A surface that mixes exposed hydrocarbon with positive charge poses a double problem: a binder must cover the greasy patches without burying the charges unpaired. The site considered here, on the beta subunit of DNA-directed RNA polymerase from Nocardia (possibly a single domain of it), was such a surface, and the binder was a nanobody. All structures and binding effects described here were computed, and none was measured in a laboratory.

Target sequence: MQLVSGNGSRTADRHTVSADTPMSRSDYYRRQCGLRVAVRPGGHIVAKAAIGEFGGFTMPIGLGALVKARMKARNIDWGPIVAHPRARRWTFLVDWDSTLAAGPSLDAELMRANVTVVRAGGEIALPSPAPGSIQREWVINPNSAYRPGASVVLGVIRYCFSDVGRRSLW

Starting nanobody: QVQLQESGGGLVQAGGSLRLSCAASAALYDFFIVGWYRQAPGKERAAAAAAFFDGTTYAADSVKGRFTISRDNAKNTVYLQMNSLKPEDTAVYYCAAKTIEDVEKRYWGQGTQVTVSS

A model of the two together, with the target as the first chain:
């Protein structure tokens, strides 16, 4: 198992040392993390959400921090979480499950919490080693294909947005 | 690290008002929750009011309608406006905050005494 490192030297790894380039990083995302990715001009990397694979919930950092903490309190393993620092938002990558009804009603509910759903056809910008693409950072690095189910994460989002959930975390 | 400094406490007669201030060493929008706890003599420290990242607020039932929390992001300051004060509001009031980095860690100010006389 090789590990992609962004900064500094790794320990003397006598097995595998790969250059960290947009192409090698995207291959890692694809092969080890089960993400459908594309490398764009300038070395930007995007994940393309797809039915039956994965999607995302993008939310303000404040709500994201609550959701992340509540998942830990409930023993729900985190999936990858990517930050967009300039927009002050986090995107939770999830497995898109068939029990989650898609549609305007869900989108309207989540809009009240400033949560955007990234569905099939949508894109999620991922961290890339390319110069000038430092606009994304991992809050939780992907190291496997594991992602929590969308309906599980949605339940946590609803709890954290509720008055009860907020008070319990204060 | 995060530092919180309260001011504005003091002695006030029942029915009176006070405004507490809490100056923060970091930008308030880096806090997902900021607010106030209070500890009355012989009691455990209890939540009084909070302002959440999305602008919504919470006030404990015992102070609802009398205490209003607000924030001034430009001054990195949180305020607690306390009206219609009662002797039961006598307590040390602590500013508290949780940051995005570790939402389970609560940071505390040193406290400011509020005493309400009848």
């Amino acid at each position: 198992m090789q590990l992609v490192s962004g900064n500094g030297s790794r320990t003397a790894d006598r097995h595998t040392v790969s250059a960290d380039t947009p192409m090698s990083r995207s291959d890692y995302y694809r092969r080890q993390c089960g993400l459908r990715v594309a490398v764009r001009p300038g070395g930007h990397i995007v994940a393309k959400a797809a039915i039956g694979e994965f999607g995302g919930f993008t939310m303000p950092i404040g709500l994201g921090a609550l959701v992340k903490a509540r998942m830990k309190a409930r023993n729900i393993d985190w999936g990858p979480i990517v930050a967009h620092p300039r927009a002050r938002r986090w995107t939770f990558l999830v497995d898109w499950d068939s029990t989650l009804a898609a549609g305007p009603s869900l989108d309207a509910e989540l809009m009240r919490a400033n949560v955007t759903v990234v569905r099939a056809g949508g894109e999620i910008a991922l961290p890339s080693p390319a110069p000038g693409s430092i606009q994304r950072e991992w809050v939780i690095n992907p190291n496997s294909a594991y992602r929590p189910g969308a309906s599980v994460v949605l339940g946590v989002i609803r709890y954290c947005f509720s008055d009860v959930g907020r008070r319990s975390l204060w | 690290q995060v530092q919180l400094q309260e001011s504005g406490g003091g002695l006030v007669q029942a029915g009176g008002s006070l405004r507490l201030s809490c100056a923060a060493s970091a930008a308030l929008y880096d806090f997902f929750i900021v607010g106030w706890y209070r500890q009355a003599p012989g009691k455990e420290r209890a939540a009084a009011a909070a302002a959440f990242f999305d602008g919504t607020t919470y006030a404990a039932d015992s102070v609802k309608g009398r205490f209003t929390i607000s924030r001034d992001n430009a001054k990195n300051t949180v305020y607690l406006q306390m009206n219609s004060l009662k002797p039961e509001d006598t307590a040390v009031y602590y500013c508290a905050a949780k940051t995005i980095e570790d939402v389970e860690k609560r940071y505390w100010g040193q406290g400011t005494q509020v005493t309400v006389s009848s």

Residues were numbered sequentially along each chain, not by an antibody convention. The target offered a helical stretch carrying I61, G62, L63, A65, L66 and A69, a strand carrying R88 and W90, and a helical segment carrying F161, R166, R167 and L169, followed by W170. Each variant was made from the working design, the best so far, and compared with it. Its changes were kept only if it improved on that design.

The first variant carried T56->N in CDR2, where threonine hydrogen-bonded to the target's R166. The change had no predicted effect on binding. Asparagine rested against R166 without the hydrogen bond, which suggested that the bond contributed little.

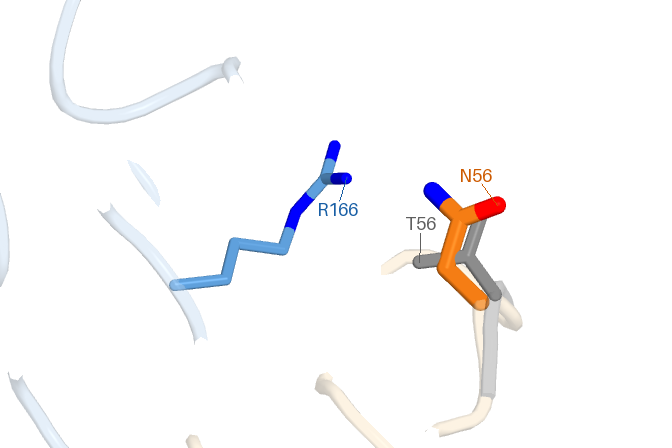
T56->N beside the target's R166, with the old side chain in gray, the new one in orange and the target in blue. Each close-up shows one of several predicted models, with close polar atoms joined by dashes; the description keeps to bonds found in a majority of the models.

Next, T56->N was combined with F53->W, also in CDR2. F53 lay against the target's G62, L63 and L66. With both changes, the complex was predicted to form about as readily as before. Tryptophan kept those contacts and reached R166, which N56 also touched. Elsewhere, the binder's F52 met W170, while its I100 left W90. The larger ring fitted, but brought no net benefit in this pairing.

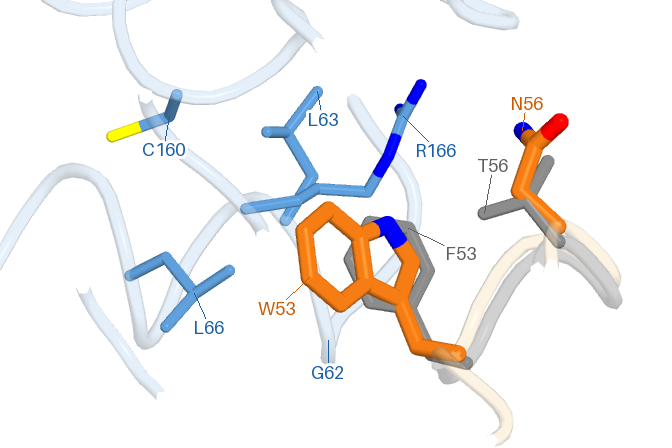
F53->W and T56->N with the target's G62, L63, L66, C160 and R166.

V34->M in CDR1 was paired with K98->W in CDR3. V34 only grazed the target's W170, and K98 hydrogen-bonded to the backbone of L169. Predicted binding strength seemed lower than for the working design. No reliable bound arrangement emerged, so contacts could not explain the result. Losing the lysine's bond or crowding this region with larger side chains were both plausible causes.

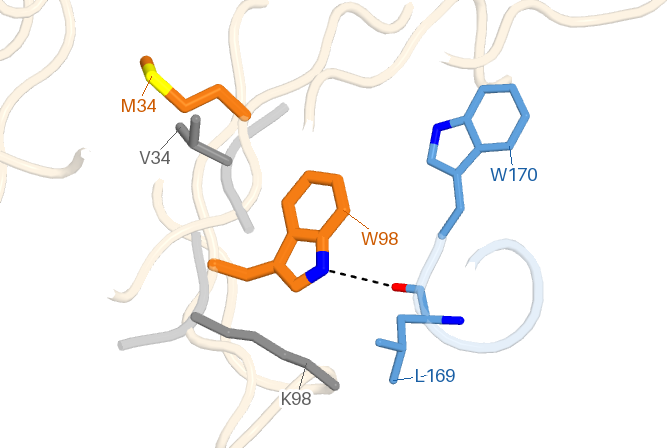
K98->W and V34->M near the target's L169 and W170.

Another variant joined G35->A in CDR1 to Y58->R in CDR2. G35 scarcely reached the target's W170, while Y58 leaned on R167 and W170. Set against the working design, this was a weaker predicted binder. A35 made no stable contact. R58 formed a salt bridge with the target's D163, but sat near the like charges of R166 and R167. W170 lost the packing of the binder's Y37 and A96 and gained that of A47 and F52. Either charge repulsion or this rearrangement might have been responsible.

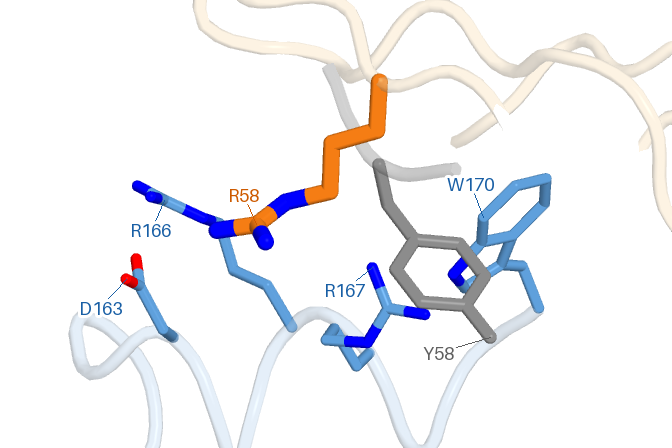
Y58->R among the target's D163, R166, R167 and W170.

Y58->D was then tried with V103->Q. The tyrosine touched the target's R167 and W170, and the CDR3 valine touched A65 and A69. Of the variant and the working design, the variant was expected to bind more weakly. Its position on the target was uncertain. A polar glutamine might have suited the alanine methyl groups poorly, but its effect could not be separated from that of the aspartate.

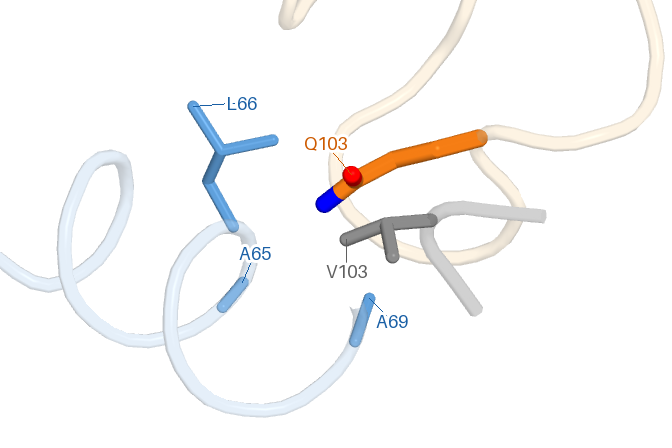
V103->Q beside the target's A65, L66 and A69.

D30->Y and D54->S replaced two aspartates. D30 in CDR1 formed a salt bridge with the target's R88, and D54 in CDR2 formed one with R166. The pair was computed to be unfavorable for binding. The model gave no trustworthy placement, although removing acidic partners from a basic surface offered a reasonable explanation.

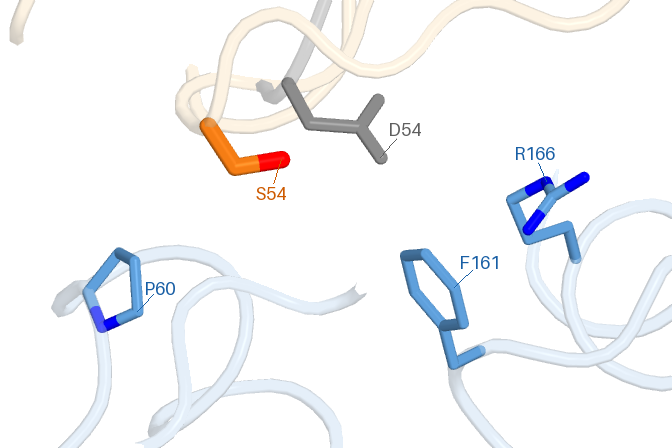
D54->S near the target's P60, F161 and R166.

In CDR2, A50->L was combined with D54->N. A50 sat against the target's W170, and D54 paired with R166. The complex was predicted to form less readily, and again no dependable structure resulted. Asparagine preserves the shape of aspartate without its charge, so a lost ion pair was one possible cause. Leucine crowding W170 was another.

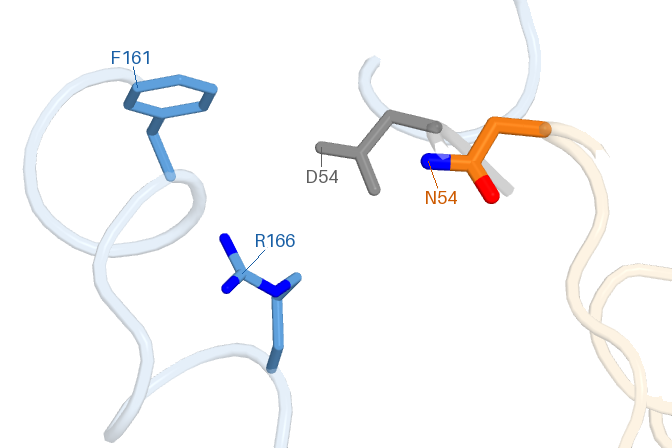
D54->N near the target's F161 and R166.

F53->Y was tested alongside Y58->R. F53 covered the target's G62, L63 and L66, and Y58 touched R167 and W170. Modelled binding strength seemed level with the working design. Y53 kept G62 and L63 but lost L66, while R58 again bridged to D163 close to the positive R167. Since arginine was tolerated here, suspicion for the earlier loss shifted toward G35->A, though without proof.

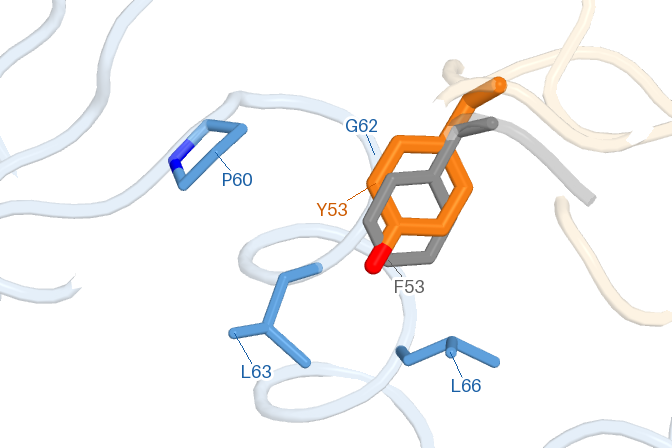
F53->Y with the target's P60, G62, L63 and L66.

F32->V was made alone in CDR1, where phenylalanine lay on the target's G62 and L66. The variant was a far stronger predicted binder and became the working design. Valine touched the same residues, but the surroundings shifted. The binder's A47 reached W170, F52 reached L169 and V103 reached L66, while Y37 and A96 stopped packing against W170 and I100 left W90. A compact side chain probably let the nanobody settle more comfortably against the helix. With only one change made, the gain could be assigned to it.

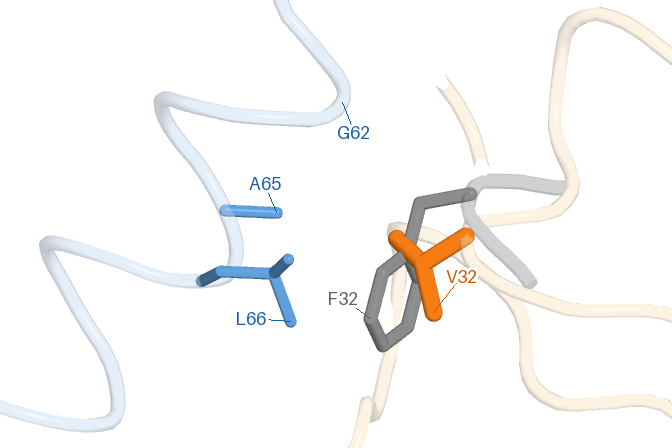
F32->V against the target's G62, A65 and L66.

On this background, F52->V in CDR2 was paired with R106->W in CDR3. F52 touched the target's R166 and L169, and R106 hydrogen-bonded to the backbone of L169 and W170. Variant and working design were expected to bind about equally. V52 kept the phenylalanine's contacts, and W106 traded the hydrogen bonds for packing on W170. The binder's F53 and D54 also reached F161, while Y29 lost its backbone bond to R88. New packing may have offset the lost polar contacts.

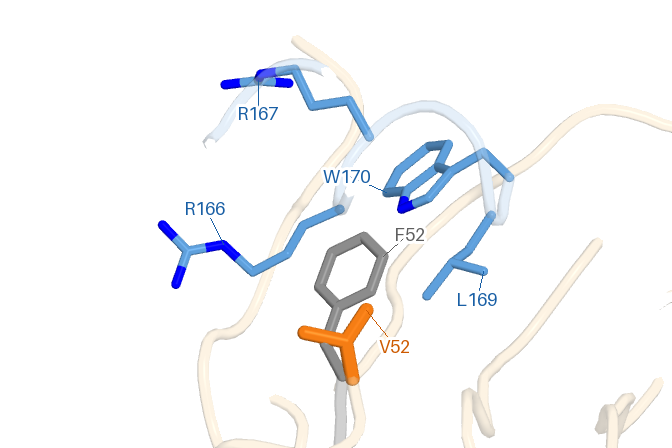
F52->V with the target's R166, R167, L169 and W170.

D30->K came with F53->G. D30 paired with the target's R88, and F53 covered G62, L63 and L66. Together the changes had no appreciable predicted effect. Neither new residue held a lasting contact, and the binder's Y29 gave up its backbone bond to R88 while gaining I61. The contacts did not explain this tolerance, but neither the D30 salt bridge nor the ring at 53 appeared essential on this background.

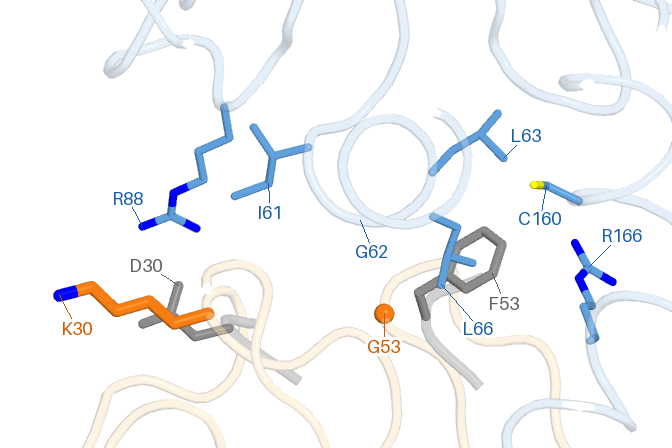
F53->G and D30->K with the target's I61, G62, L63, L66, R88 and R166.

T56->L was combined with I100->L. T56 by now simply rested on the target's R166, and I100 in CDR3 touched I61 and A65. The complex was predicted to form about as readily as with the working design. L56 stayed on R166, and L100 kept only I61. Around W170, the binder's Y37 and A96 regained packing as A47 lost it; V32 also left G62, and R106 lost its bond to L169. These exchanges seemed to balance.

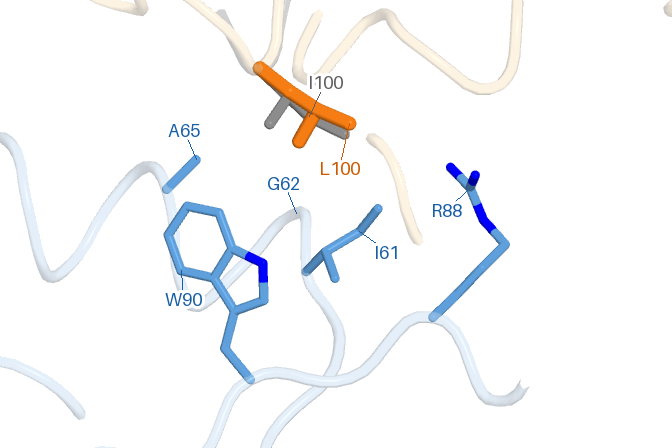
I100->L near the target's I61, G62, A65, R88 and W90.

Y29->L in CDR1 was joined to T56->V. Y29 lay against the target's R88 and bonded to it through the binder's backbone, while T56 touched R166. Predicted binding strength seemed higher, and both changes entered the working design. L29 kept the backbone bond, which needs no particular side chain, but no longer packed on R88. V56 remained on R166, with a methyl in place of threonine's hydroxyl. No added contact explained the gain, and neither change could be credited alone.

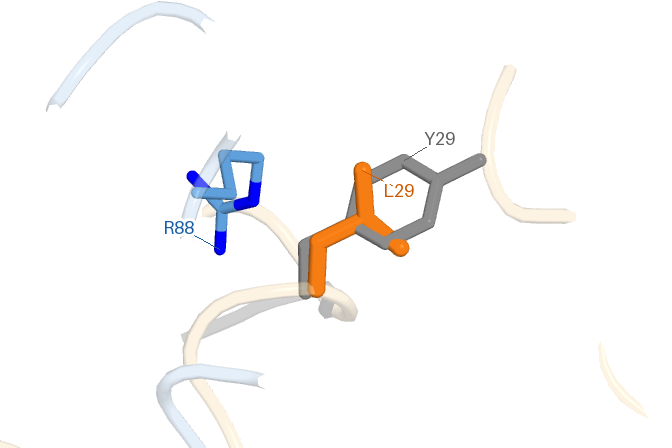
Y29->L beside the target's R88.

D54->R was paired with R106->I. D54 formed the salt bridge to the target's R166, and R106 bonded to the backbone of L169 and W170. Against the working design, this was a far weaker predicted binder. R54 lay on the target's N114 instead, and I106 found no stable partner. The binder's I33 and F52 lost L169, and A47 lost W170, despite new contacts to L66, F161 and R166. Because R106 had been replaced before without penalty, putting a positive charge opposite R166 was the likelier cause, though it was not isolated.

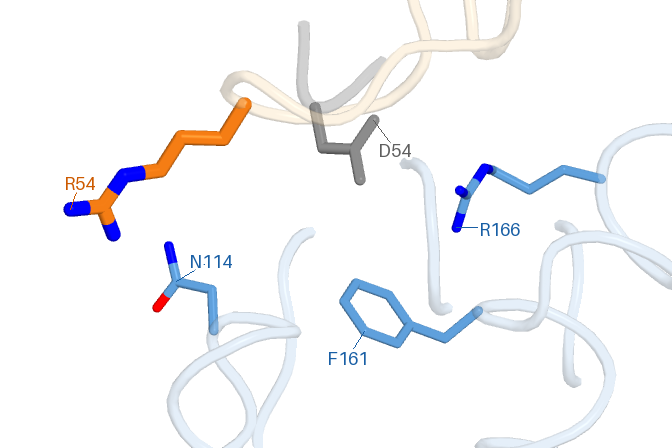
D54->R with the target's N114, F161 and R166.

I33->V in CDR1 was combined with F53->W. I33 touched the target's L169 and W170, and F53 touched G62, L63 and L66. Of the two designs, the variant was expected to bind more tightly, and it became the working design. V33 kept its contacts, and W53 extended its own to F161 and R166, spanning both helical segments. The binder's V32 gained L169 and A96 regained W170, while A47 left W170 and R106 lost its bond to L169. Tryptophan had brought no gain when paired with T56->N, so any benefit from it probably depended on neighbors such as the smaller V32 and V33.

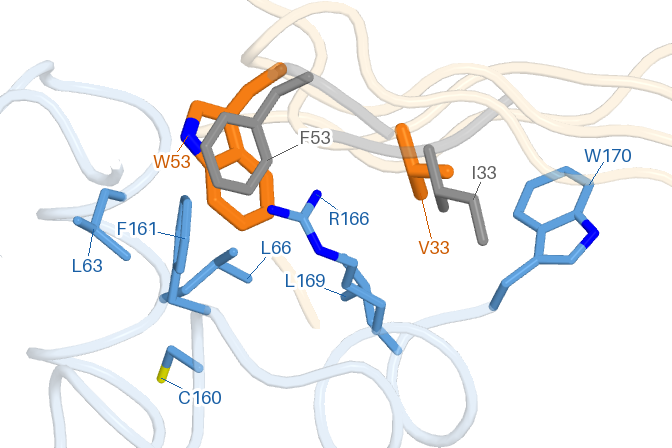
F53->W and I33->V with the target's L63, L66, F161, R166, L169 and W170.

Y58->Q was tried with I100->V. Y58 now only brushed the target's R167, and I100 touched I61 and A65. The changes were computed to be neutral for binding. Q58 skimmed D163, R166 and R167, V100 kept the isoleucine's contacts, and the binder's F52 left W170. Position 58 had apparently become peripheral, and a shorter aliphatic group sufficed at 100.

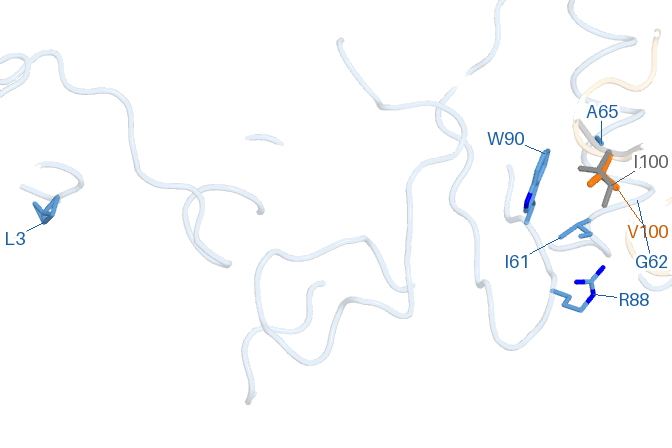
I100->V near the target's I61, G62, A65, R88 and W90.

The best design overall therefore carried Y29->L, F32->V, I33->V, F53->W and T56->V. It was predicted to bind far better than the starting nanobody, and its interface was modelled with confidence.

Final nanobody: QVQLQESGGGLVQAGGSLRLSCAASAALLDFVVVGWYRQAPGKERAAAAAAFWDGVTYAADSVKGRFTISRDNAKNTVYLQMNSLKPEDTAVYYCAAKTIEDVEKRYWGQGTQVTVSS

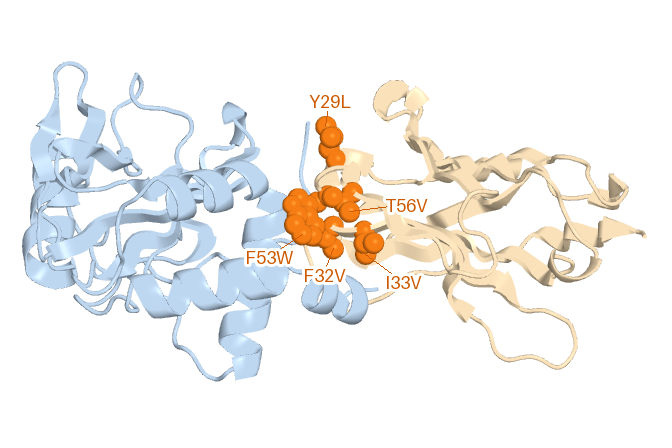
The whole final complex, with the target in pale blue, the binder in pale orange and the side chains that differ from the start as orange spheres.

The predictions favored compact nonpolar side chains over this target's helices. Valine at binder position 32, against G62, L66 and L169, was the clearest preference, with V33 beside it and aliphatic residues at 100 and 103 covering I61, A65 and L66. Leucine at 29 and valine at 56 were favored as a pair, and tryptophan at 53 in company with V33. The target's W170 was surrounded by the binder's V33, Y37, A50, F52 and A96, while Y37, K98 and R106 bonded to the backbone of L169 or W170. Among the charges, the predictions most favored keeping D54 opposite R166, since every variant that replaced it fared worse, although each carried a second change. D30, F52, Y58 and R106 were more negotiable. The features to avoid, on the same predictions, were a phenylalanine at 32, a neutral or positive residue at 54 and, more tentatively, glutamine at 103 or extra bulk at 34, 35, 50 and 98 around the target's L169 and W170.